The binder covered a mostly helical surface of an HPt domain-containing protein from Sphingobacterium, where methionines, leucines and tyrosines lay beside a short loop and a glutamate–arginine patch. The binder was a nanobody (VHH) of 124 residues.

Target sequence: MSKFKIINPEVLKSSMMNNMEMVKQLINLYLTQGKVDFETLQSAVEARDLQEVASKSHHIKPTMEYIGATDLRILFQELEQKAKKNEPSDVIEETFSRLKKDFDTAMIELEAYSTSLVDA

Starting nanobody: QVQLQESGGGLVQAGGSLRLSCAASGRASEIISMGWFRQAPGKEREFVAAIFWMFAFNYDADSVKGRFAISRDNAKNTVYLQMNSLKPEDTAVYYCAAFVAVGSGGKRVFELYWGQGTQVTVSS

Structure prediction before any mutation:
């Protein structure tokens, strides 16, 4: 039995207006486009491009609402603000490391939830 | 609380077009997605199209893909459903729905709201 620490399946279902086909399509969007967007953010962090770090964090942050990942939204907000304030690279990288752990967990949880919908 | 009001339904001949509107009021600034559903007599409510504020992304059901288009008025909390090449099987009551996120920090509350519907009738 899986326990969801990052995503909220009840919010995810409601965000898709209780339509399970939409739920499956949303999960696929995160597992494809969402991962690509996150990789772009990671590249910006590695390149120390703080404008791009802030911009990508800003754009990804609100999409966490559809899956009820409030902790991720908060971390994206932190990263965005730190990048806007030109905080040191080690601070940016530390915040990103925390974000990456939770983001990767969310992707695992989405995949597990999607699998549980097929088996039910 | 959010209130949704659909408009633009009516009677149209097959092959024709209609544009539905859904205006949101109340705490409408907290909406993060909106969509259209429809229900024909004796059938279950089915998804038509949705638009997600935060992804800048639209999603259409296969049955209407290429014929219907959802859009948003940037200045307002209003969405539109442009329906082209209408068929008699598109006859249904069309409902607007909105997904709302309220609260701050770790105390976000998520709510789903529905409009009262607008009738679309497509004659052969």
């Amino acid at each position: 039995m899986s326990k969801f620490k990052i995503i909220n399946p009840e919010v995810l279902k409601s965000s898709m207006m209780n339509n399970m086909e939409m739920v499956k399509q949303l999960i696929n969007l995160y597992l494809t486009q969402g991962k690509v967007d996150f990789e772009t953010l990671q590249s910006a962090v590695e390149a120390r491009d703080l404008q791009e770090v802030a911009s990508k964090s800003h754009h990804i942050k609100p999409t966490m609402e559809y899956i009820g990942a409030t902790d991720l939204r908060i971390l994206f907000q932190e990263l965005e603000q730190k990048a806007k304030k030109n905080e040191p690279s080690d601070v940016i990288e530390e915040t990103f490391s925390r974000l990456k752990k939770d983001f990767d967990t969310a992707m695992i949880e989405l995949e597990a939830y999607s699998t549980s919908l097929v088996d039910a | 609380q959010v209130q949704l009001q659909e408009s633009g339904g009516g009677l149209v001949q097959a092959g024709g077009s209609l544009r539905l509107s859904c205006a949101a009021s109340g705490r409408a600034s907290e909406i993060i997605s909106m969509g259209w559903f429809r229900q024909a007599p004796g059938k279950e409510r089915e998804f038509v199209a949705a638009i997600f504020w935060m992804f800048a992304f639209n999603y259409d059901a296969d049955s209407v893909k290429g014929r219907f288009a959802i859009s948003r008025d940037n200045a307002k909390n209003t969405v539109y459903l442009q329906m082209n090449s209408l068929k008699p099987e598109d006859t249904a009551v069309y409902y607007c729905a909105a997904f709302v996120a309220v609260g701050s920090g770790g105390k976000r509350v998520f709510e789903l709201y529905w409009g009262q519907g607008t009738q679309v009738t497509v004659s052969s």

All structures and binding outcomes here were computed, and none came from an assay. Residues are numbered sequentially along each chain, without an antibody numbering scheme, and every edit was made in the binder.

## Step 1: position 55

The edit p.Phe55Tyr added a hydroxyl to a CDR2 ring that lay against target Leu26, Leu29, Tyr30, Thr63 and Tyr66. The change did not appreciably alter predicted affinity, so the starting design remained the current lead. Tyr55 reached target Gln33 but left Leu26 and Tyr66, apparently an even trade.

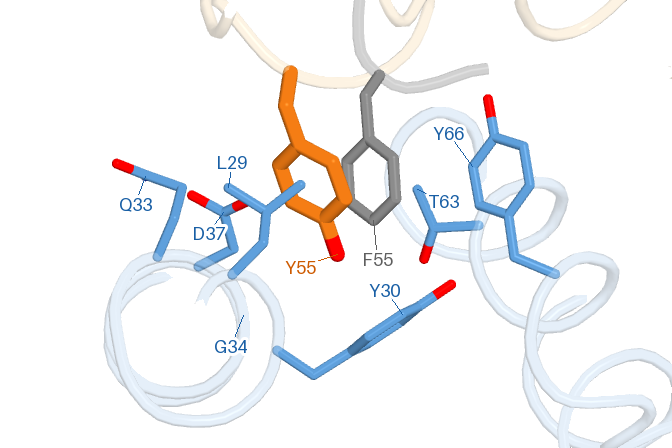
The p.Phe55Tyr edit near target Leu29, Tyr30, Gln33 and Thr63, with the old side chain gray, the new one orange and target residues blue. Dashes in these pictures mark polar contacts in a single prediction; the text counts only contacts that most of the models share.

## Step 2: position 97

In CDR3, p.Ala97Met lengthened a side chain that touched target Met17. With this variant, the binder was predicted to bind about as before, and the edit was not kept. Met97 still met only that residue, so the extra length seemed to offer little.

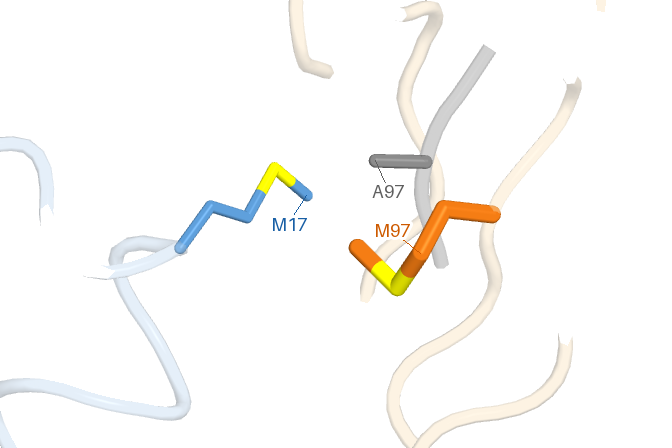
The p.Ala97Met edit beside target Met17.

## Step 3: position 59

Here p.Tyr59Leu replaced a CDR2 ring resting on target Gln25. Computed binding was essentially unaffected, and the current lead stood. Leu59 touched target Met22 instead, perhaps swapping one modest contact for another.

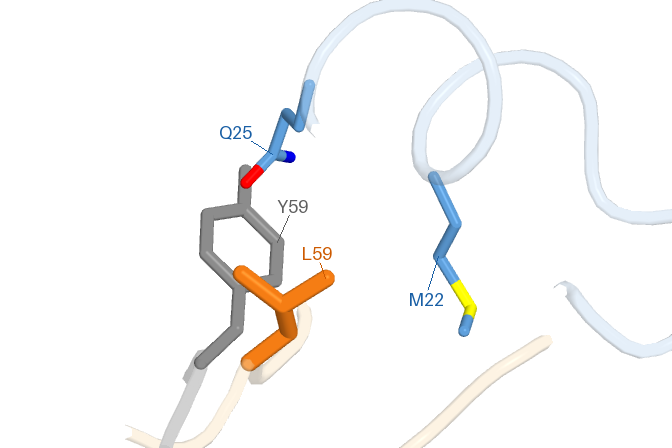
The p.Tyr59Leu edit with target Met22 and Gln25.

## Step 4: positions 33 and 55

The pair p.Ser33Thr/p.Phe55Asp altered a CDR1 serine that grazed target Ser15, Met17 and Tyr66, and the ring lying among the target's leucines and tyrosines. The change decreased predicted affinity and was dropped. No reliable pose emerged, so contacts could not explain the result. A carboxylate would plausibly be costly on that nonpolar patch, although the edits were not tested separately.

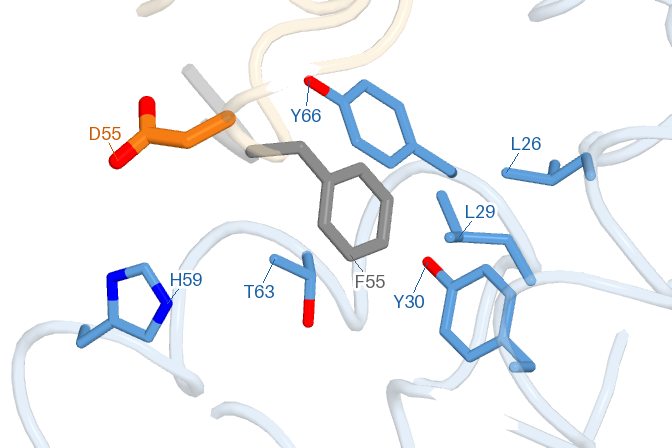
The p.Phe55Asp edit among target Leu26, Leu29, Tyr30 and Tyr66.

## Step 5: positions 33 and 52

In p.Ser33Phe/p.Phe52Val, the same lightly engaged serine grew, while a CDR2 side chain touching target Met16, Met22 and Tyr66 shrank. So edited, the binder was predicted to bind far more loosely, and the pair was discarded. The variant could not be placed with confidence. Crowding at position 33 and a gap at 52 were both possible causes.

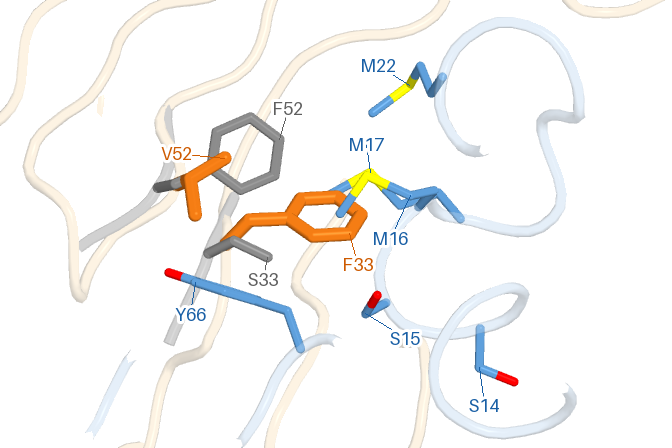
The p.Ser33Phe/p.Phe52Val variant laid onto the earlier design's pose, near target Ser15, Met16, Met17, Met22 and Tyr66.

## Step 6: position 32

This step examined p.Ile32Met in CDR1, where isoleucine touched target Glu65 and Tyr66 and made a backbone hydrogen bond to the latter. Predicted binding was enhanced, and the variant became the current lead. Met32 kept both interactions with target Tyr66 but left Glu65, against which binder Arg108 now settled. Removing the branch near the backbone may have let these neighbors fit more comfortably.

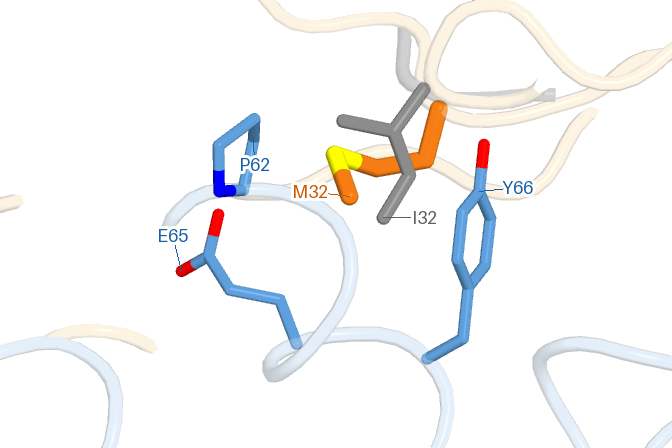
The p.Ile32Met edit beside target Pro62, Glu65 and Tyr66.

## Step 7: position 55

The edit p.Phe55Gly removed the side chain spanning target Leu26, Leu29, Tyr30, Thr63 and Tyr66. This lowered the binder's modelled affinity and was not retained. Gly55 held no stable contact with the target, suggesting that the patch needed nonpolar bulk to cover it.

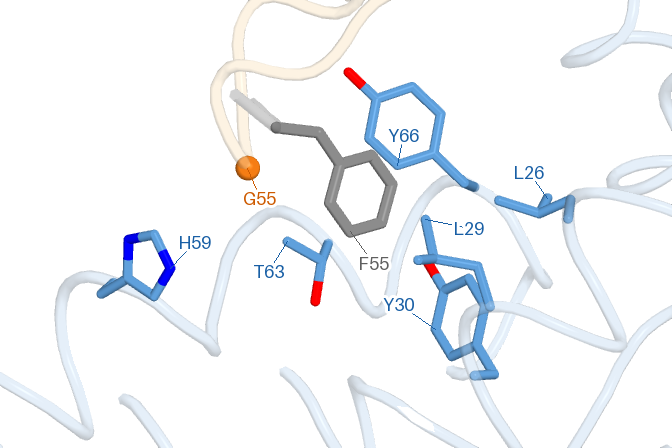
The p.Phe55Gly edit among target Leu26, Leu29, Tyr30, Thr63 and Tyr66.

## Step 8: positions 54 and 97

The pair p.Met54Ile/p.Ala97Met changed the alanine beside target Met17 and a CDR2 methionine that touched target Pro62 and Tyr66, with a backbone hydrogen bond to the tyrosine. With both in place, the binder was expected to bind more loosely, and neither was kept. Ile54 preserved those contacts and added target Thr63. Elsewhere, binder Ala50 gained target Met17, while binder Leu112 lost it and binder Phe47 lost target Asn19. Since p.Ala97Met alone had been neutral in the starting design, the branched isoleucine was the likelier cause.

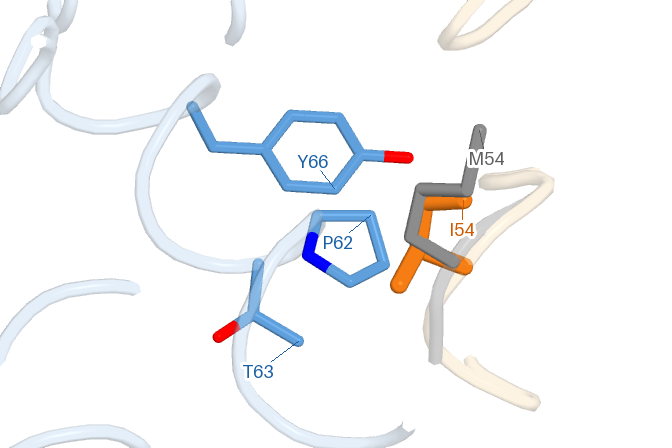
The p.Met54Ile edit with target Pro62, Thr63 and Tyr66.

## Step 9: position 108

Here p.Arg108Gln neutralized a CDR3 residue that formed a salt bridge with target Glu65 while sitting near the like charge of target Arg73. Computed binding was diminished, so arginine stayed. Gln108 only brushed those two residues, implying that the bridge and its packing outweighed any repulsion.

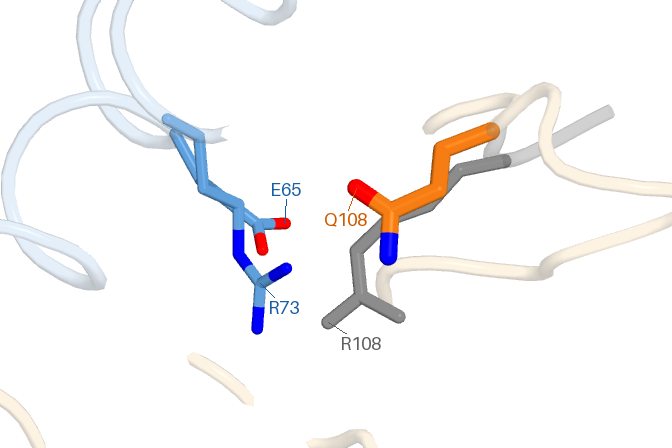
The p.Arg108Gln edit near target Glu65 and Arg73.

## Step 10: positions 55 and 59

In p.Phe55Leu/p.Tyr59Thr, two CDR2 rings were replaced, one on the target's leucine and tyrosine patch and one then touching target Met22 and Gln25. The resulting binder was predicted to bind more tightly and became the current lead, with Met32 carried along. Leu55 retained target Leu29, Thr63 and Tyr66, while Thr59 touched target Met22 and hydrogen-bonded to Gln25. The new bond, together with adequate nonpolar cover, may have helped, but neither edit could be credited alone.

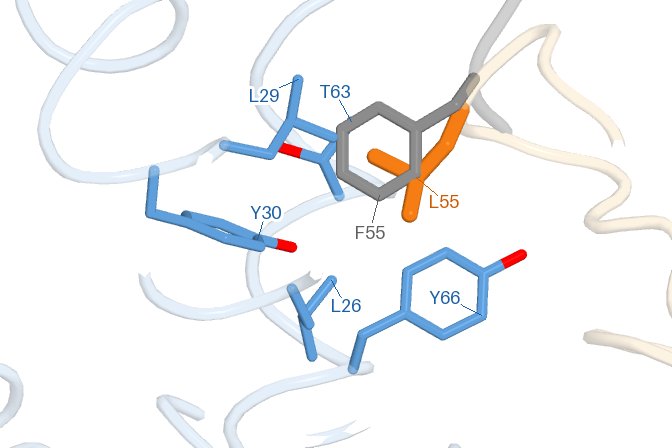
The p.Phe55Leu edit among target Leu26, Leu29, Tyr30, Thr63 and Tyr66.

## Step 11: positions 32 and 33

The pair p.Met32Leu/p.Ser33Leu replaced the methionine on target Tyr66 and a serine that, in the current lead, hydrogen-bonded to the backbone of target Ser15. With these edits, the binder was modelled as binding far more loosely, and both were dropped. Leu32 kept the methionine's contacts. Leu33 lost the hydrogen bond and merely skimmed target Met16, Met22 and Tyr66, while binder Ala97 parted from target Met17. This pointed to position 33, without isolating it.

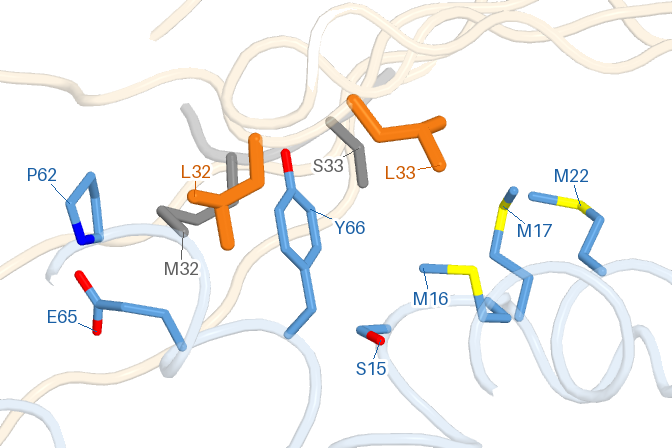
The p.Met32Leu/p.Ser33Leu edits near target Ser15, Met16, Met22 and Tyr66.

## Step 12: position 108

This step examined p.Arg108Tyr, at the arginine paired with target Glu65. Predicted binding was diminished, leaving the current lead unchanged. Tyr108 lay against target Glu65, Thr70 and Arg73 and hydrogen-bonded to the last. These contacts apparently could not replace the charge pair.

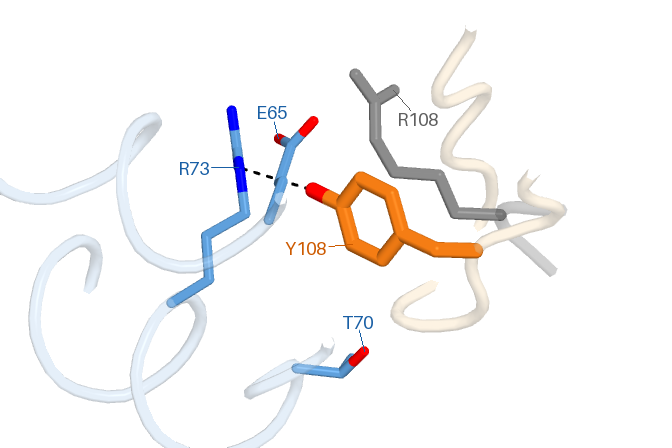
The p.Arg108Tyr edit with target Glu65, Thr70 and Arg73.

## Step 13: positions 99 and 110

In CDR3, p.Phe99Leu/p.Phe110Ser removed one ring touching target Val11, Ser14 and Ser15 and another touching target Val11 and Glu65. The change sharply decreased predicted affinity and was discarded. Leu99 kept only target Ser15, Ser110 scarcely reached that residue, and binder Ser33 lost its hydrogen bond. Uncovering target Val11 probably contributed, though each edit's share was unknown.

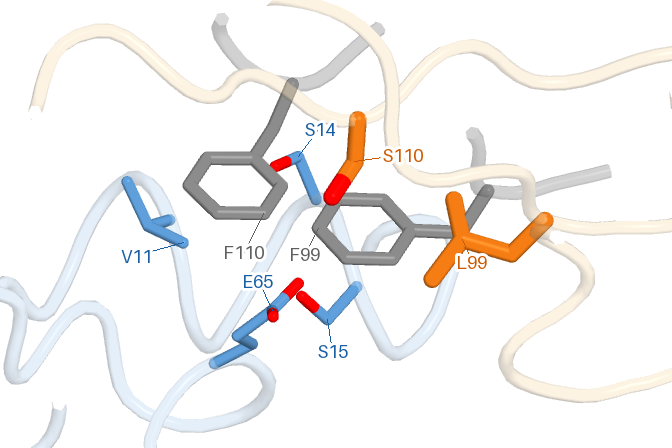
The p.Phe99Leu/p.Phe110Ser edits beside target Val11, Ser14, Ser15 and Glu65.

## Step 14: positions 32 and 33

The pair p.Met32Asn/p.Ser33Val made the residue on target Tyr66 polar and the one bonded to target Ser15 nonpolar. Carrying both, the binder was expected to bind far more loosely, so the current lead stood. Asn32 maintained the contacts with target Tyr66, and Val33 touched target Met17 and Tyr66 without the hydrogen bond. Either the missing hydroxyl or a partly buried amide could have been responsible.

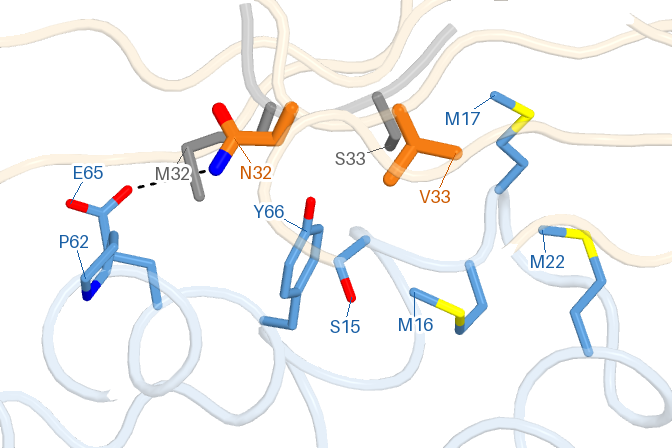
The p.Met32Asn/p.Ser33Val edits near target Ser15, Met17 and Tyr66.

## Step 15: positions 57 and 99

Here p.Phe57Leu/p.Phe99Lys replaced a CDR2 ring on target Leu29 and the CDR3 ring over target Val11, Ser14 and Ser15. Computed binding was greatly diminished, and the pair was not kept. Leu57 shifted to target Met22, Lys99 made only a hydrogen bond to target Ser14, and binder Ser33 again lost its bond. As in step 13, losing Phe99 was a plausible but unisolated cause.

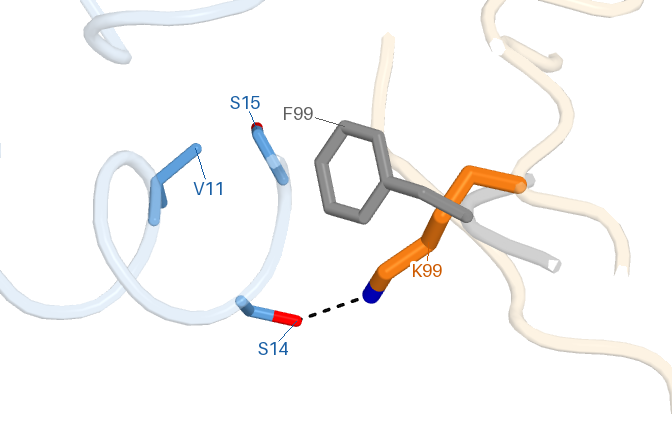
The p.Phe99Lys edit with target Val11, Ser14 and Ser15.

## Step 16: positions 32 and 54

The pair p.Met32Leu/p.Met54Phe exchanged two methionines on target Tyr66, the second also touching target Pro62. The change greatly increased predicted affinity, making this variant the current lead. Both new residues kept the same partners and backbone hydrogen bonds, and binder Phe57 gained target Leu26. Contacts alone hardly explained so large a gain. Less flexible side chains may have fitted more snugly, but the edits were not separated.

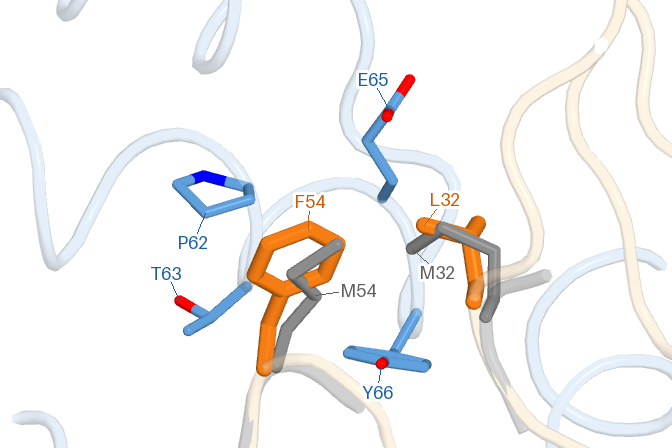
The p.Met32Leu/p.Met54Phe edits around target Pro62, Thr63, Glu65 and Tyr66.

## The final design

The best design overall came from step 16. It carried p.Ile32Leu/p.Met54Phe/p.Phe55Leu/p.Tyr59Thr relative to the start, had a confidently modelled interface, and was predicted to bind far more tightly.

Final nanobody: QVQLQESGGGLVQAGGSLRLSCAASGRASEILSMGWFRQAPGKEREFVAAIFWFLAFNTDADSVKGRFAISRDNAKNTVYLQMNSLKPEDTAVYYCAAFVAVGSGGKRVFELYWGQGTQVTVSS

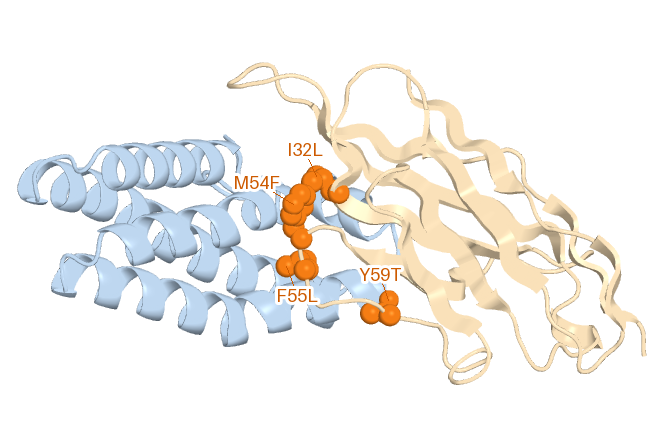
The final complex, with the target pale blue, the binder pale orange and side chains that differ from the start as orange spheres.

## What this target wants

The predictions favored nonpolar cover around target Tyr66, supplied by binder Leu32, Phe52, Phe54 and Leu55, with backbone hydrogen bonds from binder positions 32, 53 and 54. Position 55 accepted a ring or leucine, and threonine suited position 59 alongside that leucine. Binder Phe57 covered target Leu26 and Leu29, while binder Phe99 and Phe110 covered target Val11. Target Met17 rested against binder Phe37, Ala97 and Leu112, where enlarging the alanine brought no predicted gain.

Among polar residues, the predictions favored binder Arg108 opposite target Glu65, and a small serine at binder position 33 beside the backbone of target Ser15. They argued against glycine at binder position 55 and against neutral replacements at 108. On the evidence of paired edits only, they also disfavored enlarging binder Ser33, placing isoleucine at 54 or aspartate at 55, and removing the rings at 52, 57, 99 and 110.